# Mutating a minibinder against a bacterial monooxygenase family protein

The starting design is a 74-residue minibinder that the predictions cannot place on its target with confidence. The target is an antibiotic biosynthesis monooxygenase family protein from Gammaproteobacteria, possibly a single domain of it. All structures and binding outcomes here are computed, and none has been measured.

Target: MIAVIYRSYVEPEKENHYMQLWKTIANYFVEYRGAIGSSLHKTQEGYWLVYSRWTDQETRDKSWPSDDEPSQMLPENIRHAITEIKKCVDQSRKFPEICMEIKDDLLVGV

Starting design: QKNLNEVNYKGFTLKGVIHFLRSELLEEDAERIAEIAERMMEAGALESREGADKFEAEILRRVREAKARRAAQQ

In silico complex, binder last:
Amino acid sequence: MIAVIYRSYVEPEKENHYMQLWKTIANYFVEYRGAIGSSLHKTQEGYWLVYSRWTDQETRDKSWPSDDEPSQMLPENIRHAITEIKKCVDQSRKFPEICMEIKDDLLVGV
Amino acid sequence: QKNLNEVNYKGFTLKGVIHFLRSELLEEDAERIAEIAERMMEAGALESREGADKFEAEILRRVREAKARRAAQQ
Repeated sequence: MIAVIYRSYVEPEKENHYMQLWKTIANYFVEYRGAIGSSLHKTQEGYWLVYSRWTDQETRDKSWPSDDEPSQMLPENIRHAITEIKKCVDQSRKFPEICMEIKDDLLVGV
Repeated sequence: QKNLNEVNYKGFTLKGVIHFLRSELLEEDAERIAEIAERMMEAGALESREGADKFEAEILRRVREAKARRAAQQ
């Protein structure tokens, strides 16, 4: 099992919209595209961080779109959400992804 | 029957394809195309990038044809 961290600066006025769009997309990928799960964080530094889990790197690479345009075989509301979430993010300040092998997991649910 | 949640190239799963078809088409058309999509996936369409591209193109073509047929009936 692997984890991937990706980070974004979100325009302050668009933070609630970003959260709603992220939830819509994340839930869809868990239900229909083989994601295990994810969690969304706003850091004290002011950027947003997603922690996401996949079975392995091959599964993630196979499931992740190869380009920036959403697939035409995604439902219209999901294609729209993917397009709109990019508008919430400051594209001039990008972070590299962090890919990690999960060695142990002591997280407990609420 | 293949695992409905198995992930393949371009992130297609049978469950995801069926959900897409039902979001775009009337139930009868969606079910007909879903059977075709299932057979293509069982034949290994999604085991390569090229196969996944052809699968996507074929499914989208059938969706457009089904929509055009329904529009002509109005």

Each mutant is built on the running best, initially the starting design, and compared with it.

## The binder's N-terminal loop and first helix

V7Y leaves predicted binding to the target essentially unchanged. The tyrosine, in the binder's loop, finds no consistent partner on the target and is not kept.

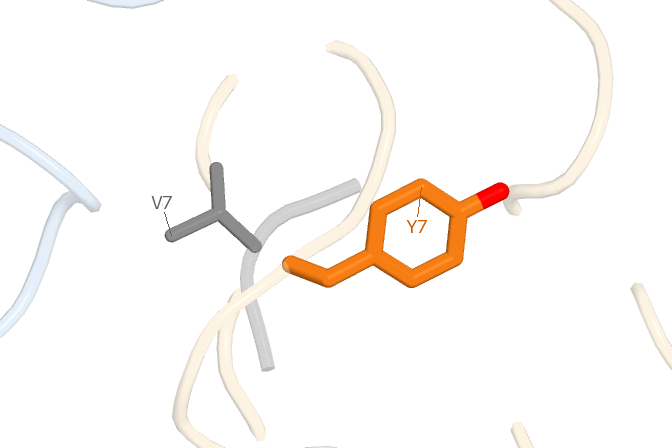
V7Y, with the old binder laid onto the new pose and no target residue near enough to draw; close-ups show old side chains in gray, new ones in orange and target residues in blue. Only one of the repeated predictions is pictured each time, with dashes for its possible hydrogen bonds; some don't hold up in repeat predictions, and the text doesn't count them.

In the K10E variant, the binder's predicted hold on the target is about the same. The binder has no reliable placement with either charge at this loop position, so lysine stays.

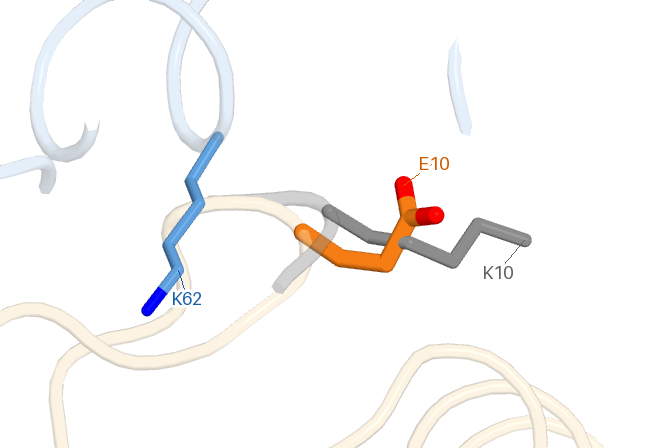
K10E, shown with target K62.

Engineered into the running best, F20Y and E24V tighten predicted binding. The binder now adopts a defined pose, in which Y20 of its first helix lies against target M73 and L74, a plausible fit for an aromatic ring. V24, in the same helix, makes no lasting contact, though removing an acid could act indirectly. Their contributions cannot be separated, and both are carried forward.

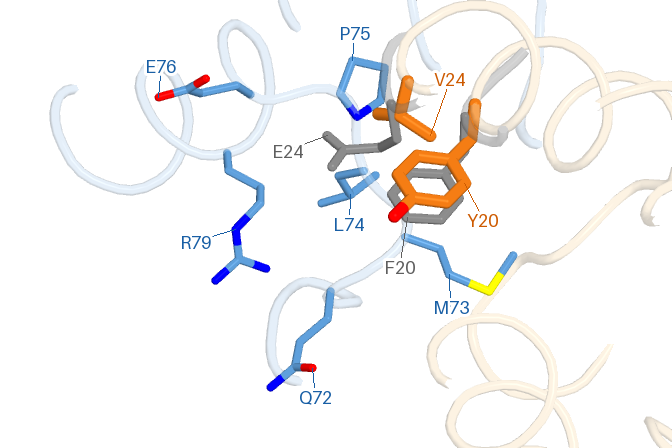
F20Y and E24V, shown with target Q72, M73, L74, P75, E76 and R79.

## Where the loop and helices meet the target

N8R with F12L leaves computed binding about where it was. Binder residue 8 only grazes target K62, whether asparagine or arginine. In the same loop, F12 rests on target S71 and M73, while leucine retains only M73. A smaller hydrophobic group appears tolerable in this pairing, but neither mutation is kept.

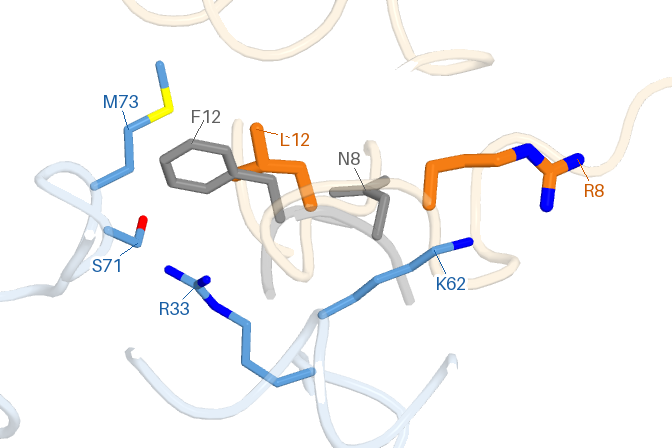
F12L and N8R, shown with target R33, K62, S71 and M73.

In the G16A, F55D variant, the predicted hold is much weaker. Binder G16, in the first helix, only brushes target Y32, whereas F55, in the third, packs against target M73. The mutant cannot be placed reliably. Putting a charge against methionine is a likely cause, although the alanine may contribute.

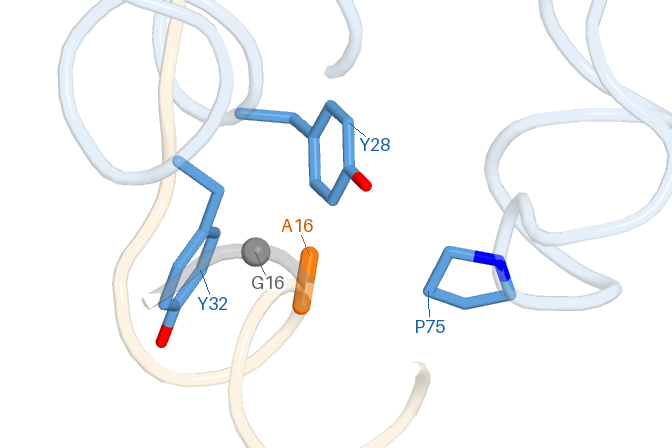
G16A, with the variant laid onto the earlier pose, shown with target Y28, Y32 and P75.

Introduced together, K10E and R49H loosen predicted binding. In the running best, the backbone of binder K10 hydrogen-bonds to target R33, and R49 of the third helix lightly touches target P65. The mutant removes two positive charges and has no dependable pose. Either change could be responsible, since the earlier neutral result for K10E came from a design with no defined pose to lose.

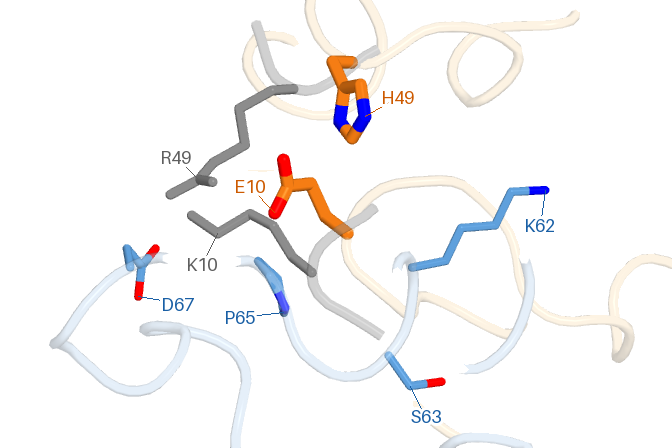
K10E and R49H, shown with target K62, S63, P65 and D67.

V7R with K15R greatly weakens predicted binding, and the pose becomes uncertain. Binder V7 had nestled against target G34, T59 and S63, while K15 of the first helix lay on target E31 and Y32 and formed a salt bridge with E31. Arginine may be too long for the valine's site, or may keep the lysine's charge without its geometry.

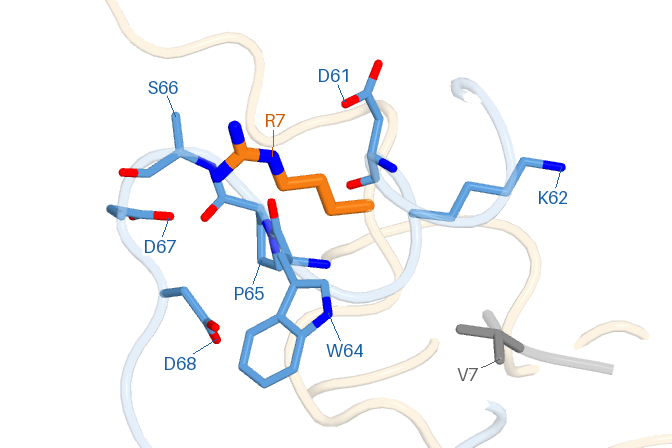
V7R, with the variant laid onto the earlier pose, shown with target D61, K62 and W64 through D68.

In the N8E, G16L variant, the modelled hold is far weaker and no clear pose remains. Binder N8 and G16 had only skimmed target K62 and Y32, respectively, so lost contacts explain little. Leucine may crowd the helix against Y32, but the glutamate cannot be excluded.

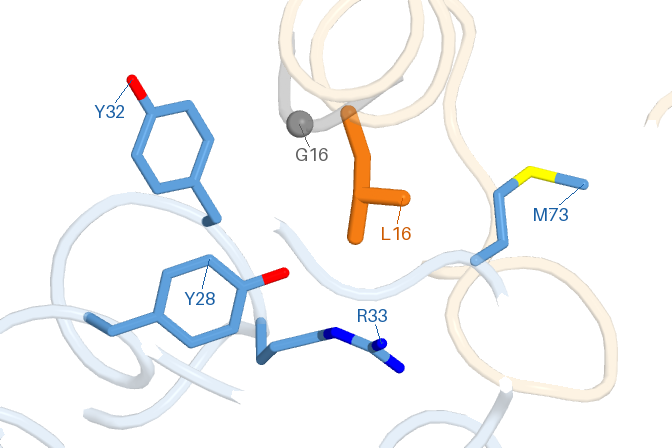
G16L, shown with target Y28, Y32, R33 and M73.

Built into the running best, G11S and H19V sharply loosen predicted binding, leaving the binder's position unresolved. Its G11 had hydrogen-bonded through the backbone to target R33, and H19 of the first helix had both packed against and hydrogen-bonded to target Y32. Valine's side chain cannot make that bond, and serine may disfavor a loop shape open to glycine.

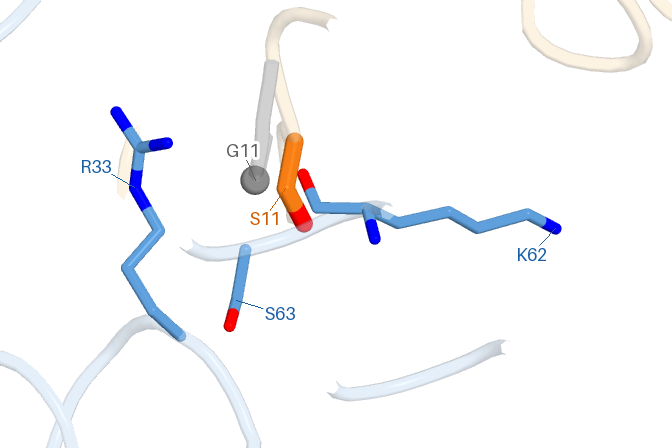
G11S, shown with target R33, K62 and S63.

## The target's S71–M73 loop

E56R with L60I weakens predicted binding. In the binder's third helix, E56 had hydrogen-bonded to target S71 and the Q72 backbone while resting on M73, and L60 had covered Q72 and M73. The mutant has no settled pose. Arginine cannot accept hydrogen bonds as glutamate does, and isoleucine branches closer to the backbone, so either could spoil the fit.

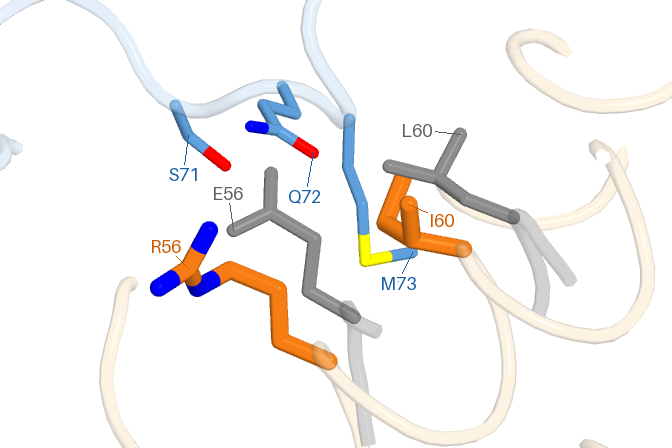
E56R and L60I, shown with target S71, Q72 and M73.

In the F12Y, G16S variant, the predicted hold is stronger. Binder Y12 keeps the phenylalanine's packing on target S71 and M73 and adds hydrogen bonds to S71 and the backbones of Q72 and M73. S16 packs against target Y32, which glycine hardly reached. Elsewhere, binder R49 gains packing and a salt bridge with target E69, and E56 trades its bond to target S71 for one to Q72. The tyrosine hydroxyl seems well suited to this loop's polar groups, though neither mutation is tested alone. This mutant becomes the running best.

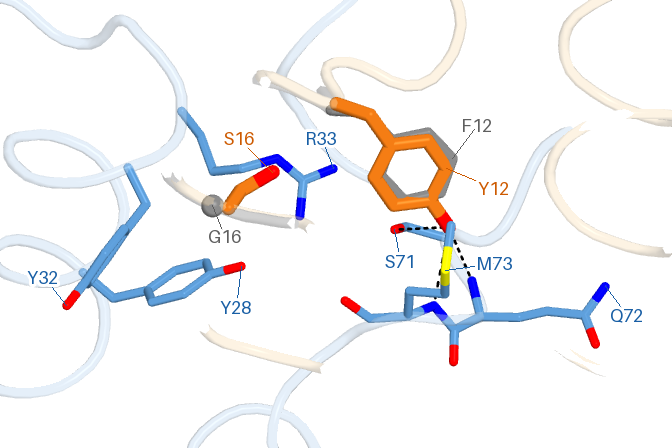
F12Y and G16S, shown with target Y28, Y32, R33, S71, Q72 and M73.

## The surface around target E31–R33 and K62

Engineered into the running best, K10T markedly loosens predicted binding. The backbone hydrogen bond from binder K10 to target R33 gives way to an uncertain pose. Threonine has the same backbone groups, so that contact alone does not explain the loss.

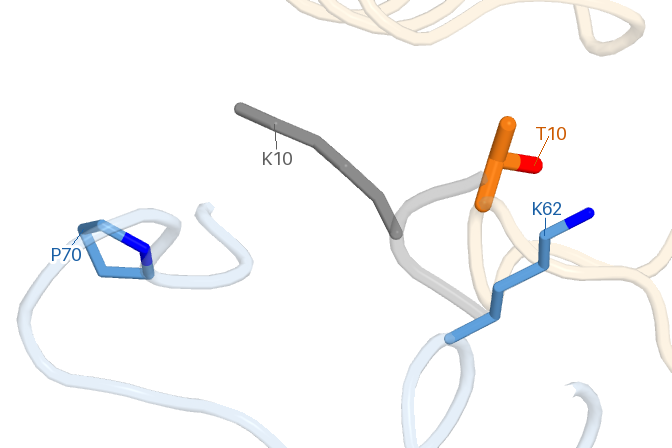
K10T, with the variant laid onto the earlier pose, shown with target K62 and P70.

K10L also greatly weakens predicted binding, again with no reliable pose to support the bond to target R33. Since both a small polar residue and a hydrophobic one fare badly, lysine's charge or flexible length may matter.

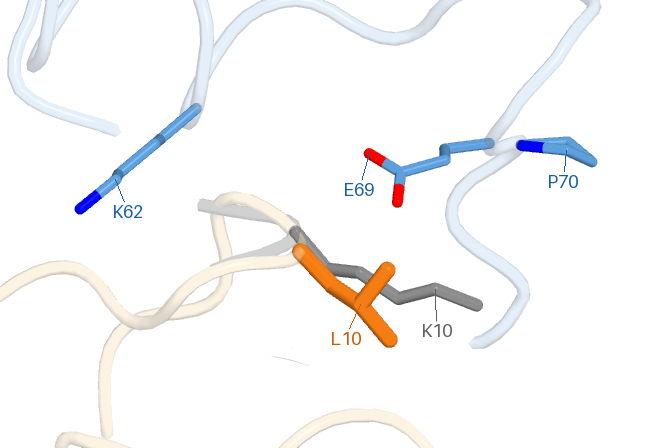
K10L, with the variant laid onto the earlier pose, shown with target K62, E69 and P70.

In the K10H, Y20T variant, the computed hold is much weaker and the placement doubtful. Threonine is probably too short to replace binder Y20 against target M73 and L74. However, losing K10, whose backbone bonds to target R33, is costly even alone, so the effect of Y20T is unknown.

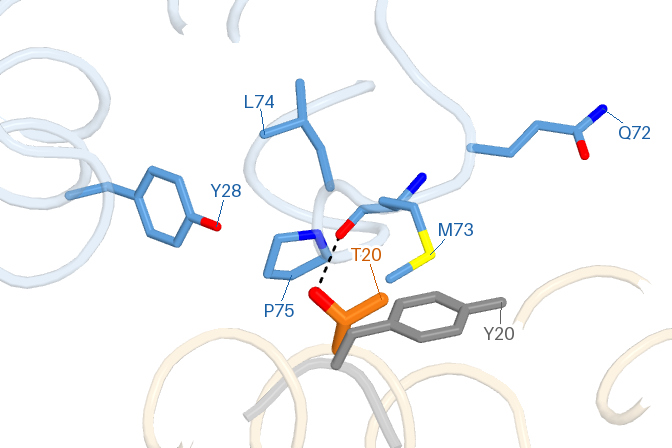
Y20T, shown with target Y28, Q72, M73, L74 and P75.

Combined in the running best, G11D and T13F severely loosen predicted binding, and no firm pose emerges. The backbone of binder G11 had hydrogen-bonded to target R33 and the K62 backbone, while T13, also in the loop, had bonded to the target Y32 backbone. Phenylalanine lacks threonine's hydroxyl, and aspartate may not fit where two backbones come so close.

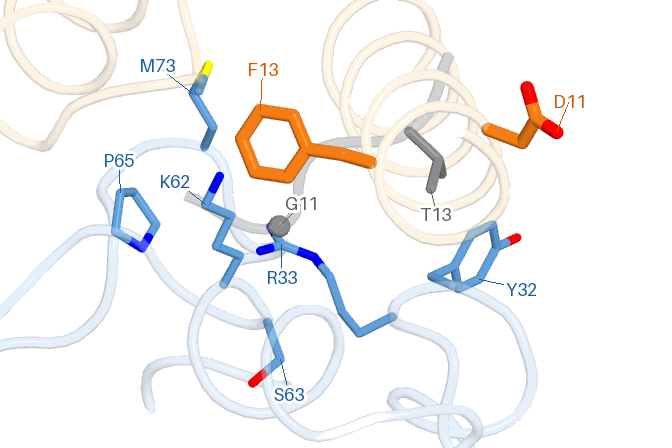
T13F and G11D, shown with target Y32, R33, K62, S63, P65 and M73.

N8Y greatly strengthens predicted binding. Like the asparagine, the tyrosine only grazes target K62, so its own contacts do not explain the gain. Elsewhere, binder S16 now packs against target R33, and H19 regains its hydrogen bond to target Y32. The ring may help settle the binder's loop and adjoining helix. N8Y is carried forward.

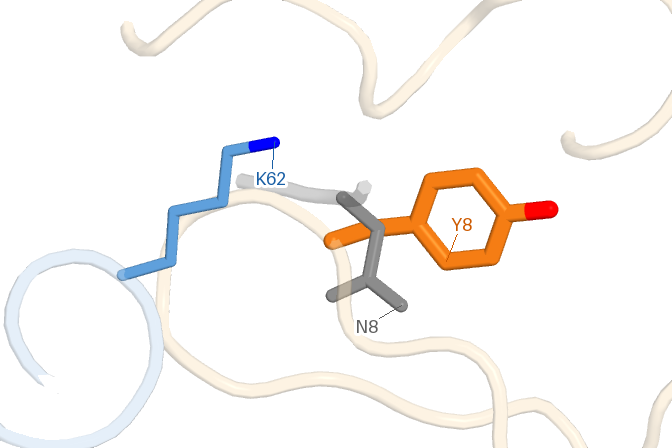
N8Y, shown with target K62.

In the K15E, I59R variant, the predicted hold is far weaker. Binder K15 had packed on target E31 and Y32, forming a salt bridge with E31 and a hydrogen bond to its backbone. I59, in the third helix, had rested on target M73. The mutant lacks a trustworthy pose, plausibly because it sets one acid against another, puts a charge on a hydrophobic patch, or both.

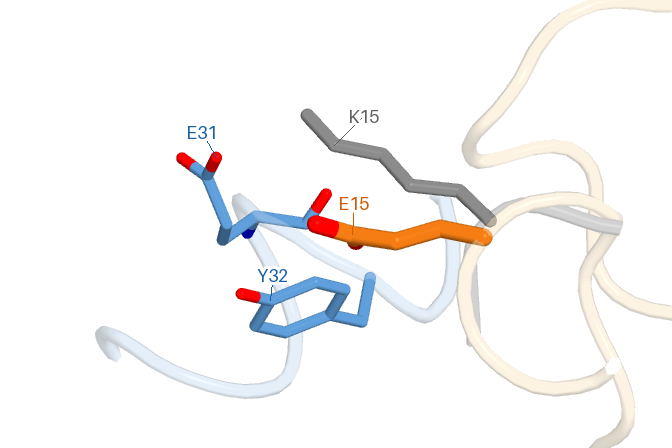
K15E, with the variant laid onto the earlier pose, shown with target E31 and Y32.

## The assembled interface

The best design overall carries N8Y, F12Y, G16S, F20Y and E24V. It has a confidently modelled interface and is predicted to bind far better than the start.

Final design: QKNLNEVYYKGYTLKSVIHYLRSVLLEEDAERIAEIAERMMEAGALESREGADKFEAEILRRVREAKARRAAQQ

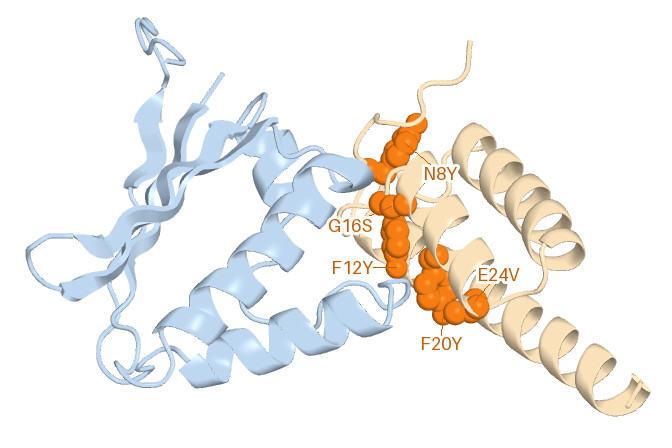
The whole final complex, with the target in pale blue, the binder in pale orange and side chains that differ from the start as orange spheres.

The predictions favor a binder that surrounds target M73 with aromatic and aliphatic side chains: Y12, Y20, F55, I59 and L60. Binder Y12 and E56 add hydrogen bonds along the same target loop. At target E31–R33, they favor a lysine at binder position 15 for the salt bridge, a small serine at 16, and hydrogen-bonding side chains at 13 and 19. In the binder's loop, they favor a compact valine at 7 against target T59 and S63, tyrosine at 8, lysine at 10, and glycine at 11 for close backbone contact.

The clearest change to avoid is replacing binder K10 once the pose is established. Paired mutations also argue, less directly, against charges facing target M73, an acid facing target E31, any side chain at binder position 11 and bulk at 13 or 16.